# Minibinder variants against the LeuA allosteric domain

The target was a bacterial 2-isopropylmalate synthase LeuA allosteric (dimerisation) domain-containing protein.

Target sequence: MEASGGGPVDASFQAIEKAINSGSHLLLYSVNNITSGTDAQGEVTVRLEKDGLIVNGQGADTDIVIASAMAYINALNKLMTSMERQHPQV

Starting minibinder: NNHSGKVTDQDMADFLAYQVLYIILLMMFLAGEPSVTPEKFDMVVDLGIKTLKNMRSKLKSKKHRRIIKEKIKEAEKIFAELQEKVRNR

The two are predicted to dock like this:
């Protein structure tokens, strides 16, 4: 079973992003349902962009709101790591 | 003053300051969601704090590290209040 995401959670991420104007942009918010009978999980992918750096964060949980938060936090950590390593460019 | 294609410690500190705010607002949103259990809220709060502290550890300037440390401390205070609120719904 697959479920589309983006509803209230996506809107909340967009509203927060606009309110703080942090210079990062949410490029993708995607939900994929990992079905296991009655114990279905949502897997969320968040793609962030800042100054040309693009990262993907992922989270999974039976509560899609929790999975979404985990994915966003994961993406932030990767973005910060990418910013730290920007100097040695190929 | 040559900033082309490079990320300064100031740039990272500025970004991290905004992300502290973002994480605060995210936790406030989660605390308002009826489906979010106290156990899962605590888990996401812990993840958020650990992530902010890890990002802070990448800063080079003592001044920037101190500024972000204080912002994280304020965030932790807010999160503790939210955790109590979720627990007492």
């Amino acid at each position: 079973m697959e479920a589309s995401g983006g509803g209230p959670v996506d809107a909340s991420f967009q509203a927060i992003e606009k309110a703080i104007n942090s210079g990062s942009h949410l490029l993708l918010y995607s939900v994929n349902n990992i079905t296991s009978g009655t114990d279905a999980q949502g897997e969320v992918t968040v793609r962030l962009e800042k100054d040309g750096l693009i990262v993907n964060g992922q989270g999974a949980d039976t509560d899609i709101v929790i999975a979404s938060a985990m994915a966003y936090i994961n993406a932030l950590n990767k973005l910060m790591t990418s910013m730290e390593r920007q100097h040695p460019q190929v | 003053n040559n900033h082309s294609g490079k990320v300064t410690d100031q740039d990272m500190a500025d970004f991290l300051a905004y992300q502290v705010l973002y994480i605060i607002l995210l936790m406030m949103f989660l605390a308002g969601e009826p489906s979010v259990t106290p156990e899962k809220f605590d888990m996401v709060v812990d993840l958020g704090i650990k992530t902010l502290k890890n990002m802070r550890s990448k800063l080079k300037s003592k001044k920037h590290r101190r500024i972000i440390k204080e912002k994280i401390k304020e965030a932790e205070k807010i999160f503790a209040e939210l955790q109590e609120k979720v627990r007492n719904r």

Every structure and binding verdict below is a prediction from a modeled interface, not a measurement.

1. K6H/L26K changed the binder's Lys6, which grazed target Gln86, and Leu26, which sat in helix 1 against target Phe13, Ala69 and Ile73. Modeling suggested that the pair greatly loosened binding versus the starting design, which remained the reference. No reliable bound arrangement emerged. Burying a lysine among nonpolar side chains was the likeliest problem, though neither mutation was tested alone.

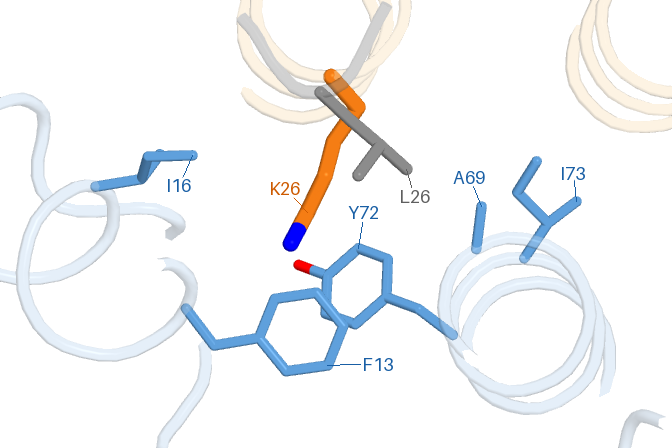
L26K near target Phe13, Ala69 and Ile73, with the old side chain gray, the new one orange and target residues blue. Only one of the repeated predictions is pictured each time, with dashes for its possible hydrogen bonds; the text follows the consensus of the predictions, so the two can differ.

2. L47Y/G48L enlarged two neighbors in the binder's helix 2, where Leu47 lay against target Met70 and Ile73 and Gly48 just reached Ile73. The variant showed reduced predicted binding and was dropped. Tyr47 kept both partners and Leu48 pressed on target Ile73, but binder Leu26 lost that residue. The extra bulk may have disturbed how the two helices shared this surface.

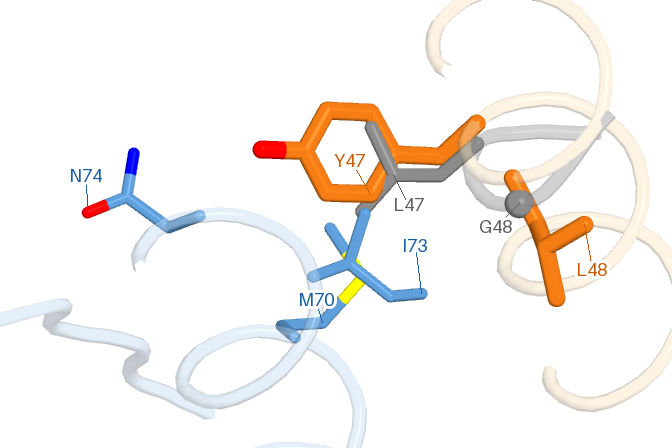
L47Y/G48L beside target Met70, Ile73 and Asn74.

3. K40H/K58A replaced two helix 2 lysines. Lys40 formed a salt bridge to target Asp61, hydrogen-bonded to Thr62 and touched Ile66, while Lys58 paired with target Glu84 and rested on Met80. Once both mutations were in, predicted affinity was far lower, so the lysines stayed. His40 retained only target Ile66, and Ala58 only a packing contact with Glu84. Losing the salt bridges probably mattered, but their shares could not be separated.

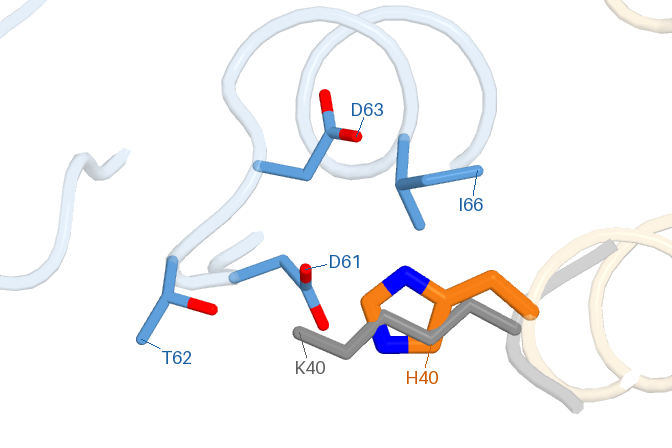
K40H with target Asp61, Thr62, Asp63 and Ile66.

4. L25I/L26F altered helix 1, where Leu25 touched target Ile16 and Leu26 met target Phe13, Ala69 and Ile73. Against the reference, it likely lost on predicted binding by a wide margin and was discarded. Ile25 added target Ile20, while Phe26 traded target Ile73 for Ile16. Both replacements were hydrophobic, so shape was the more plausible fault, whether from the rigid ring or the beta-branched isoleucine.

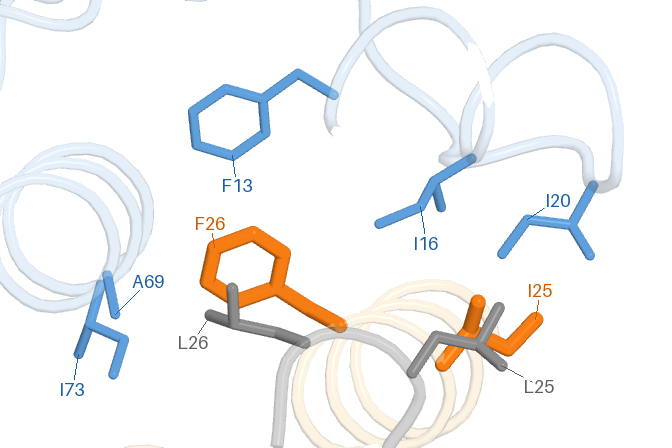
L25I/L26F among target Phe13, Ile16, Ile20, Ala69 and Ile73.

5. Y22L removed a helix 1 ring that lay across target Ile16, Glu17, Ile20 and Tyr72. After this mutation, the binder was predicted to hold on about as tightly as the reference, which was retained. Leu22 kept those partners except Glu17, and binder Leu21 slipped off target Ile20. The site apparently did not require an aromatic residue.

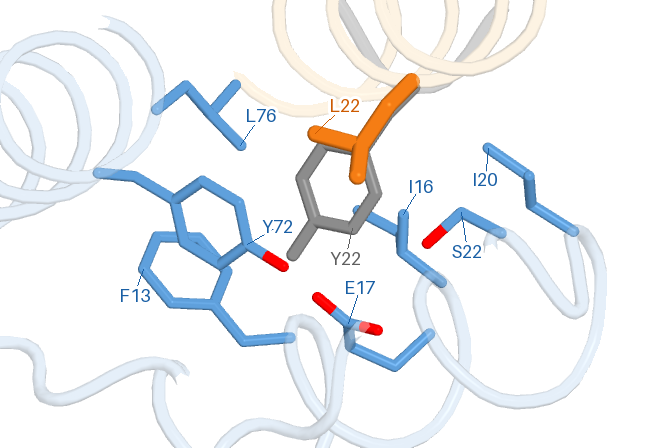
Y22L facing target Ile16, Glu17, Ile20 and Tyr72.

6. G5H/K40L changed loop residue Gly5, which skimmed target Gln86, and Lys40, the partner of target Asp61, Thr62 and Ile66. The calculation suggested much looser binding, and the pair was rejected. The binder could not be placed with confidence. Leucine cannot make lysine's polar bonds, which fit the result for variant 3, although losing a flexible glycine may also have contributed.

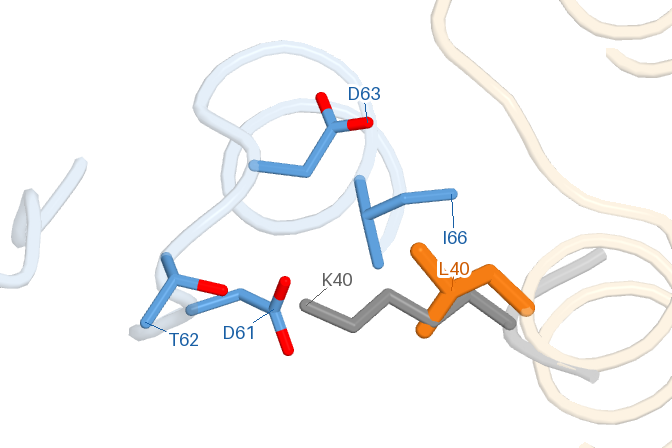
K40L near target Asp61, Thr62 and Ile66.

7. L21M/Y22F swapped Leu21, which touched target Ile20, and removed the hydroxyl from Tyr22, which covered target Ile16, Glu17, Ile20 and Tyr72. The variant showed improved predicted binding and became the reference. Met21 stayed on target Ile20, and Phe22 kept the tyrosine's partners while adding target Leu76. A less polar side chain may have suited this largely greasy patch, but the flexible methionine could equally have helped.

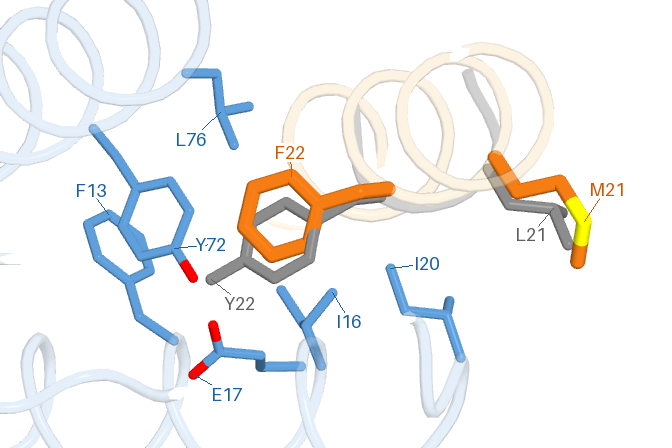
L21M/Y22F with target Ile16, Ile20, Tyr72 and Leu76.

8. L16A/Y18K changed helix 1 residues Leu16, which leaned on target Met80, and Tyr18, which contacted target Ile20 and Ser22. With both in the sequence, computed affinity was higher, and they were carried forward. Ala16 hardly reached target Met80, while Lys18 kept target Ser22 and hydrogen-bonded to the backbone of Asn21. Backbone carbonyls left free at the end of a target helix would suit a lysine, though the gain belonged to the pair.

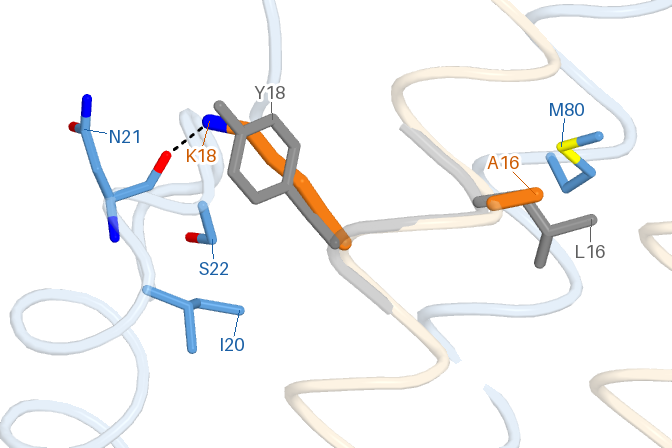
L16A/Y18K with target Ile20, Asn21, Ser22 and Met80.

9. H3N/M55K altered His3, in the N-terminal tail with no lasting target contact, and Met55, which reached from helix 2 to target Leu76 and Met80. Against the reference, it likely lost heavily on modeled binding and was not kept. Lys55 touched only target Met80, and binder Val7 lost its backbone hydrogen bond to target Gln86. A charge on this hydrophobic surface was the probable cause.

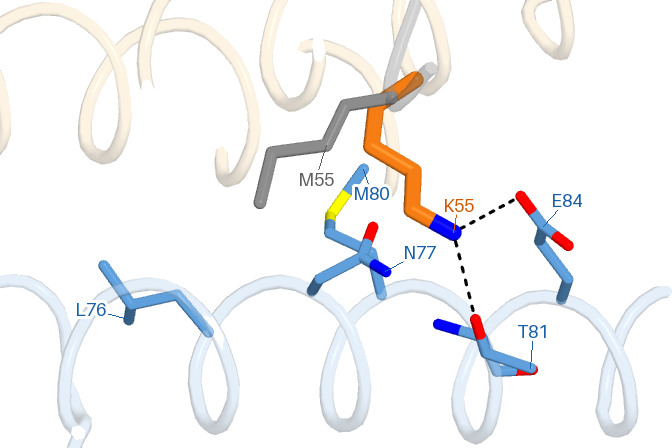
M55K beside target Leu76, Asn77 and Met80.

10. H3D/D9E changed the unengaged His3 and lengthened Asp9, which touched and hydrogen-bonded to target His87 from the start of helix 1. Afterward, the binder was expected to grip about as tightly as before, so the reference stood. Glu9 kept the hydrogen bond but not the packing, suggesting that either acid could serve.

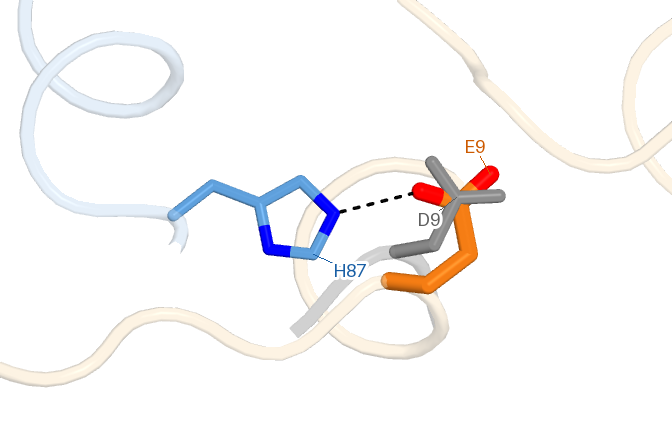
D9E next to target His87.

11. H3Y/M12I combined another swap at the free His3 with one at Met12, a helix 1 residue among target Met80, Met83, Glu84 and His87. The modeled complex suggested no real change in binding, and neither mutation was adopted. Ile12 held only target Met80 and His87, so methionine's longer reach seemed dispensable.

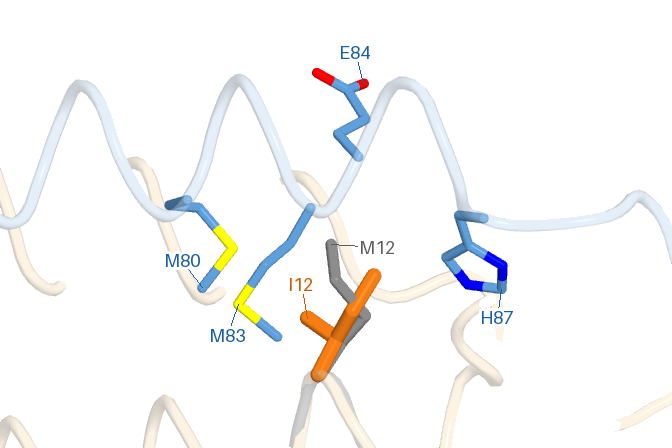
M12I among target Met80, Met83, Glu84 and His87.

12. F15M/L25Y replaced Phe15, which met target Lys50, Leu79, Met80 and Met83, and Leu25, which rested on target Ile16. The variant showed essentially unchanged predicted binding and was set aside. Met15 kept the same partners, Tyr25 added target Ile20, and binder Gln19 gained a hydrogen bond to the backbone of target Leu76. Both helix 1 sites seemed tolerant, unless opposite effects canceled.

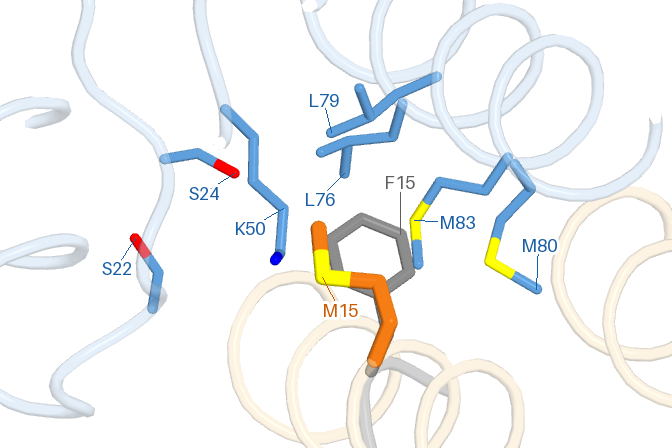
F15M near target Lys50, Leu79, Met80 and Met83.

13. D11E/E33L changed two peripheral acids: Asp11 in helix 1 brushed target Met83, and Glu33 in the loop between the helices brushed target Val65. Once these were in place, predicted affinity was about the same, and the reference was kept. Glu11 remained marginal. Leu33 settled against target Val65, but binder Ser35 lost its hydrogen bond to target Asp63, possibly an even trade.

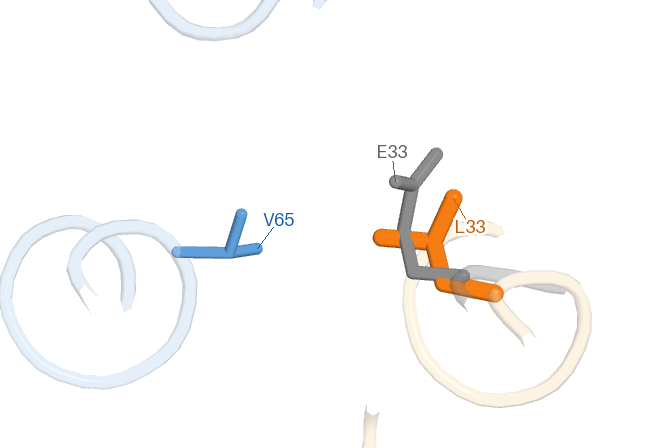
E33L beside target Val65.

14. H3M/K58R varied the unattached His3 along with Lys58, which lay on target Met80 and paired with Glu84. Against the reference, it likely tied on predicted binding and was not taken up. Arg58 preserved the salt bridge and added a hydrogen bond to target Thr81, while binder Val7, Asp9 and Met12 lost interactions with target Gln86 or His87. Either positive side chain appeared adequate.

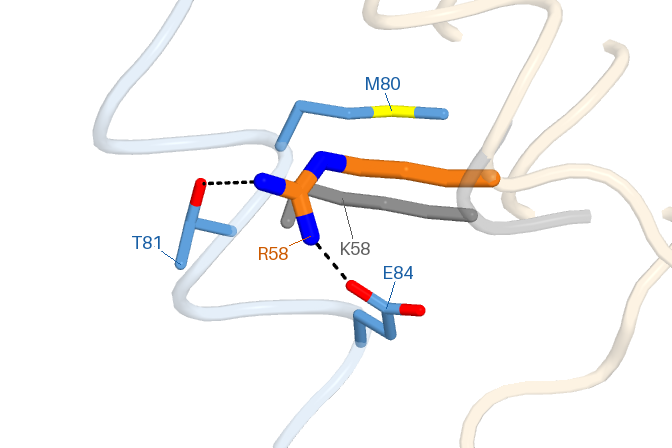
K58R with target Met80, Thr81 and Glu84.

15. N1Y/L26F changed Asn1, which had no stable partner, and Leu26, still on target Phe13, Ala69 and Ile73. After these mutations, the binder was predicted to hold on more loosely than the reference, and both were dropped. Tyr1 stayed unengaged, and Phe26 again exchanged target Ile73 for Ile16. Together with variant 4, this pointed to a poor fit for the ring.

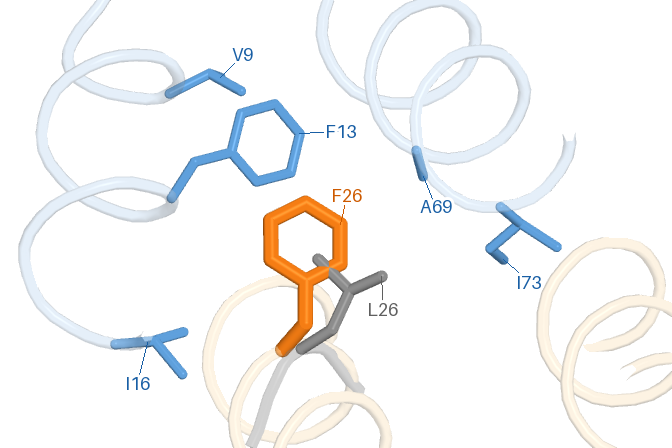
L26F among target Phe13, Ile16, Ala69 and Ile73.

16. F22A cut back the binder's Phe22, which by then touched target Ile16, Ile20, Tyr72 and Leu76. The modeled complex suggested tighter binding, making this the new reference. Ala22 touched only target Ile20. Nearby, binder Phe15 gained target Ser22, binder Lys18 gained target Ile20, and binder Leu26 traded target Phe13 for Tyr72. The contacts alone did not explain the gain; perhaps removing the ring let helix 1 seat more comfortably.

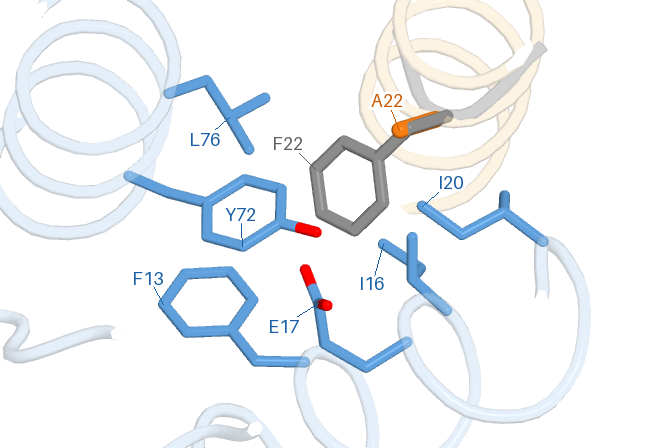
F22A facing target Ile16, Ile20, Tyr72 and Leu76.

17. Q19S shortened Gln19, a helix 1 residue in light contact with target Ile20, Ser22 and Leu76. The variant showed reduced computed binding, so glutamine stayed. Ser19 only grazed target Leu76, and binder Leu26 lost target Tyr72, although binder Ile23 gained target Ile73. Serine's shorter reach or weaker preference for helices may have been responsible.

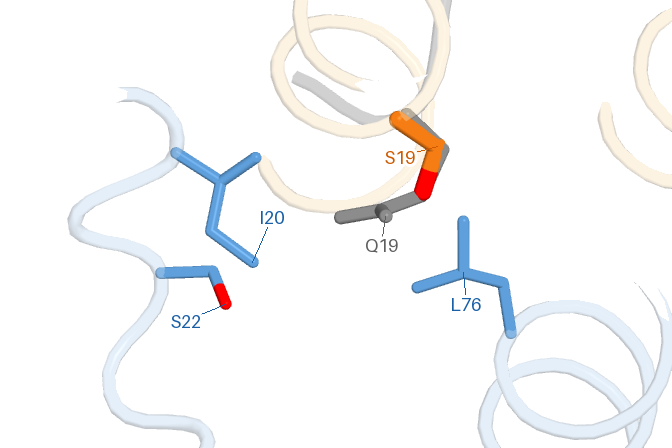
Q19S near target Ile20, Ser22 and Leu76.

18. V7I enlarged loop residue Val7, which lay against target Met83 and Gln86 and used its backbone to hydrogen-bond to Gln86 and His87. With isoleucine in the sequence, predicted affinity was essentially unchanged, and valine was retained. Ile7 rested on target Met83 and His87 without those hydrogen bonds, suggesting that this loop had more than one workable arrangement.

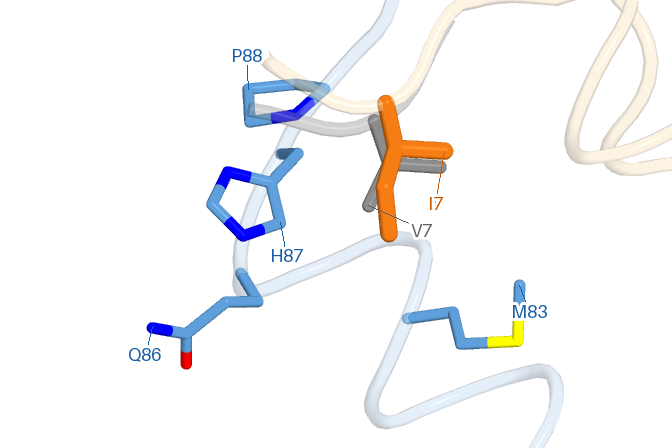
V7I with target Met83, Gln86, His87 and Pro88.

The best design overall was variant 16, which carried L16A/Y18K/L21M/Y22A relative to the start. It was predicted to bind far better than the starting design, and its interface was modeled with confidence.

Final sequence: NNHSGKVTDQDMADFAAKQVMAIILLMMFLAGEPSVTPEKFDMVVDLGIKTLKNMRSKLKSKKHRRIIKEKIKEAEKIFAELQEKVRNR

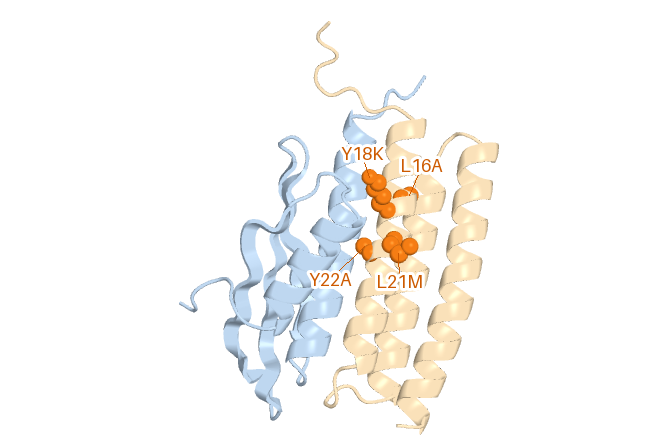
The whole final complex, with the target pale blue, the binder pale orange and the side chains of L16A/Y18K/L21M/Y22A as orange spheres.

The predictions favored a hydrophobic binder face with closely fitted side chains. Binder Leu26 covered target Ala69, Tyr72 and Ile73, binder Leu47 met target Met70 and Ile73, and binder Met55 met target Leu76 and Met80. Nonpolar residues at binder positions 7, 12 and 15 extended that face around target Met83, with more latitude in shape.

Around this core, the models preferred positive charges: binder Lys40 opposite target Asp61, lysine or arginine at position 58 opposite target Glu84, and binder Lys18, introduced together with Ala16, at the backbone of target Asn21. Near target Ile20, they favored a small alanine at binder position 22, with Met21 alongside, and glutamine over serine at position 19.

The changes to avoid, judging mostly from paired mutations, were lysine at binder positions 26 or 55, phenylalanine at 26, added bulk at 47 and 48, and loss of the charge at 40. Extra contacts alone did not reliably raise predicted affinity, and the models appeared to reward side chains whose size and polarity matched the surface beneath them.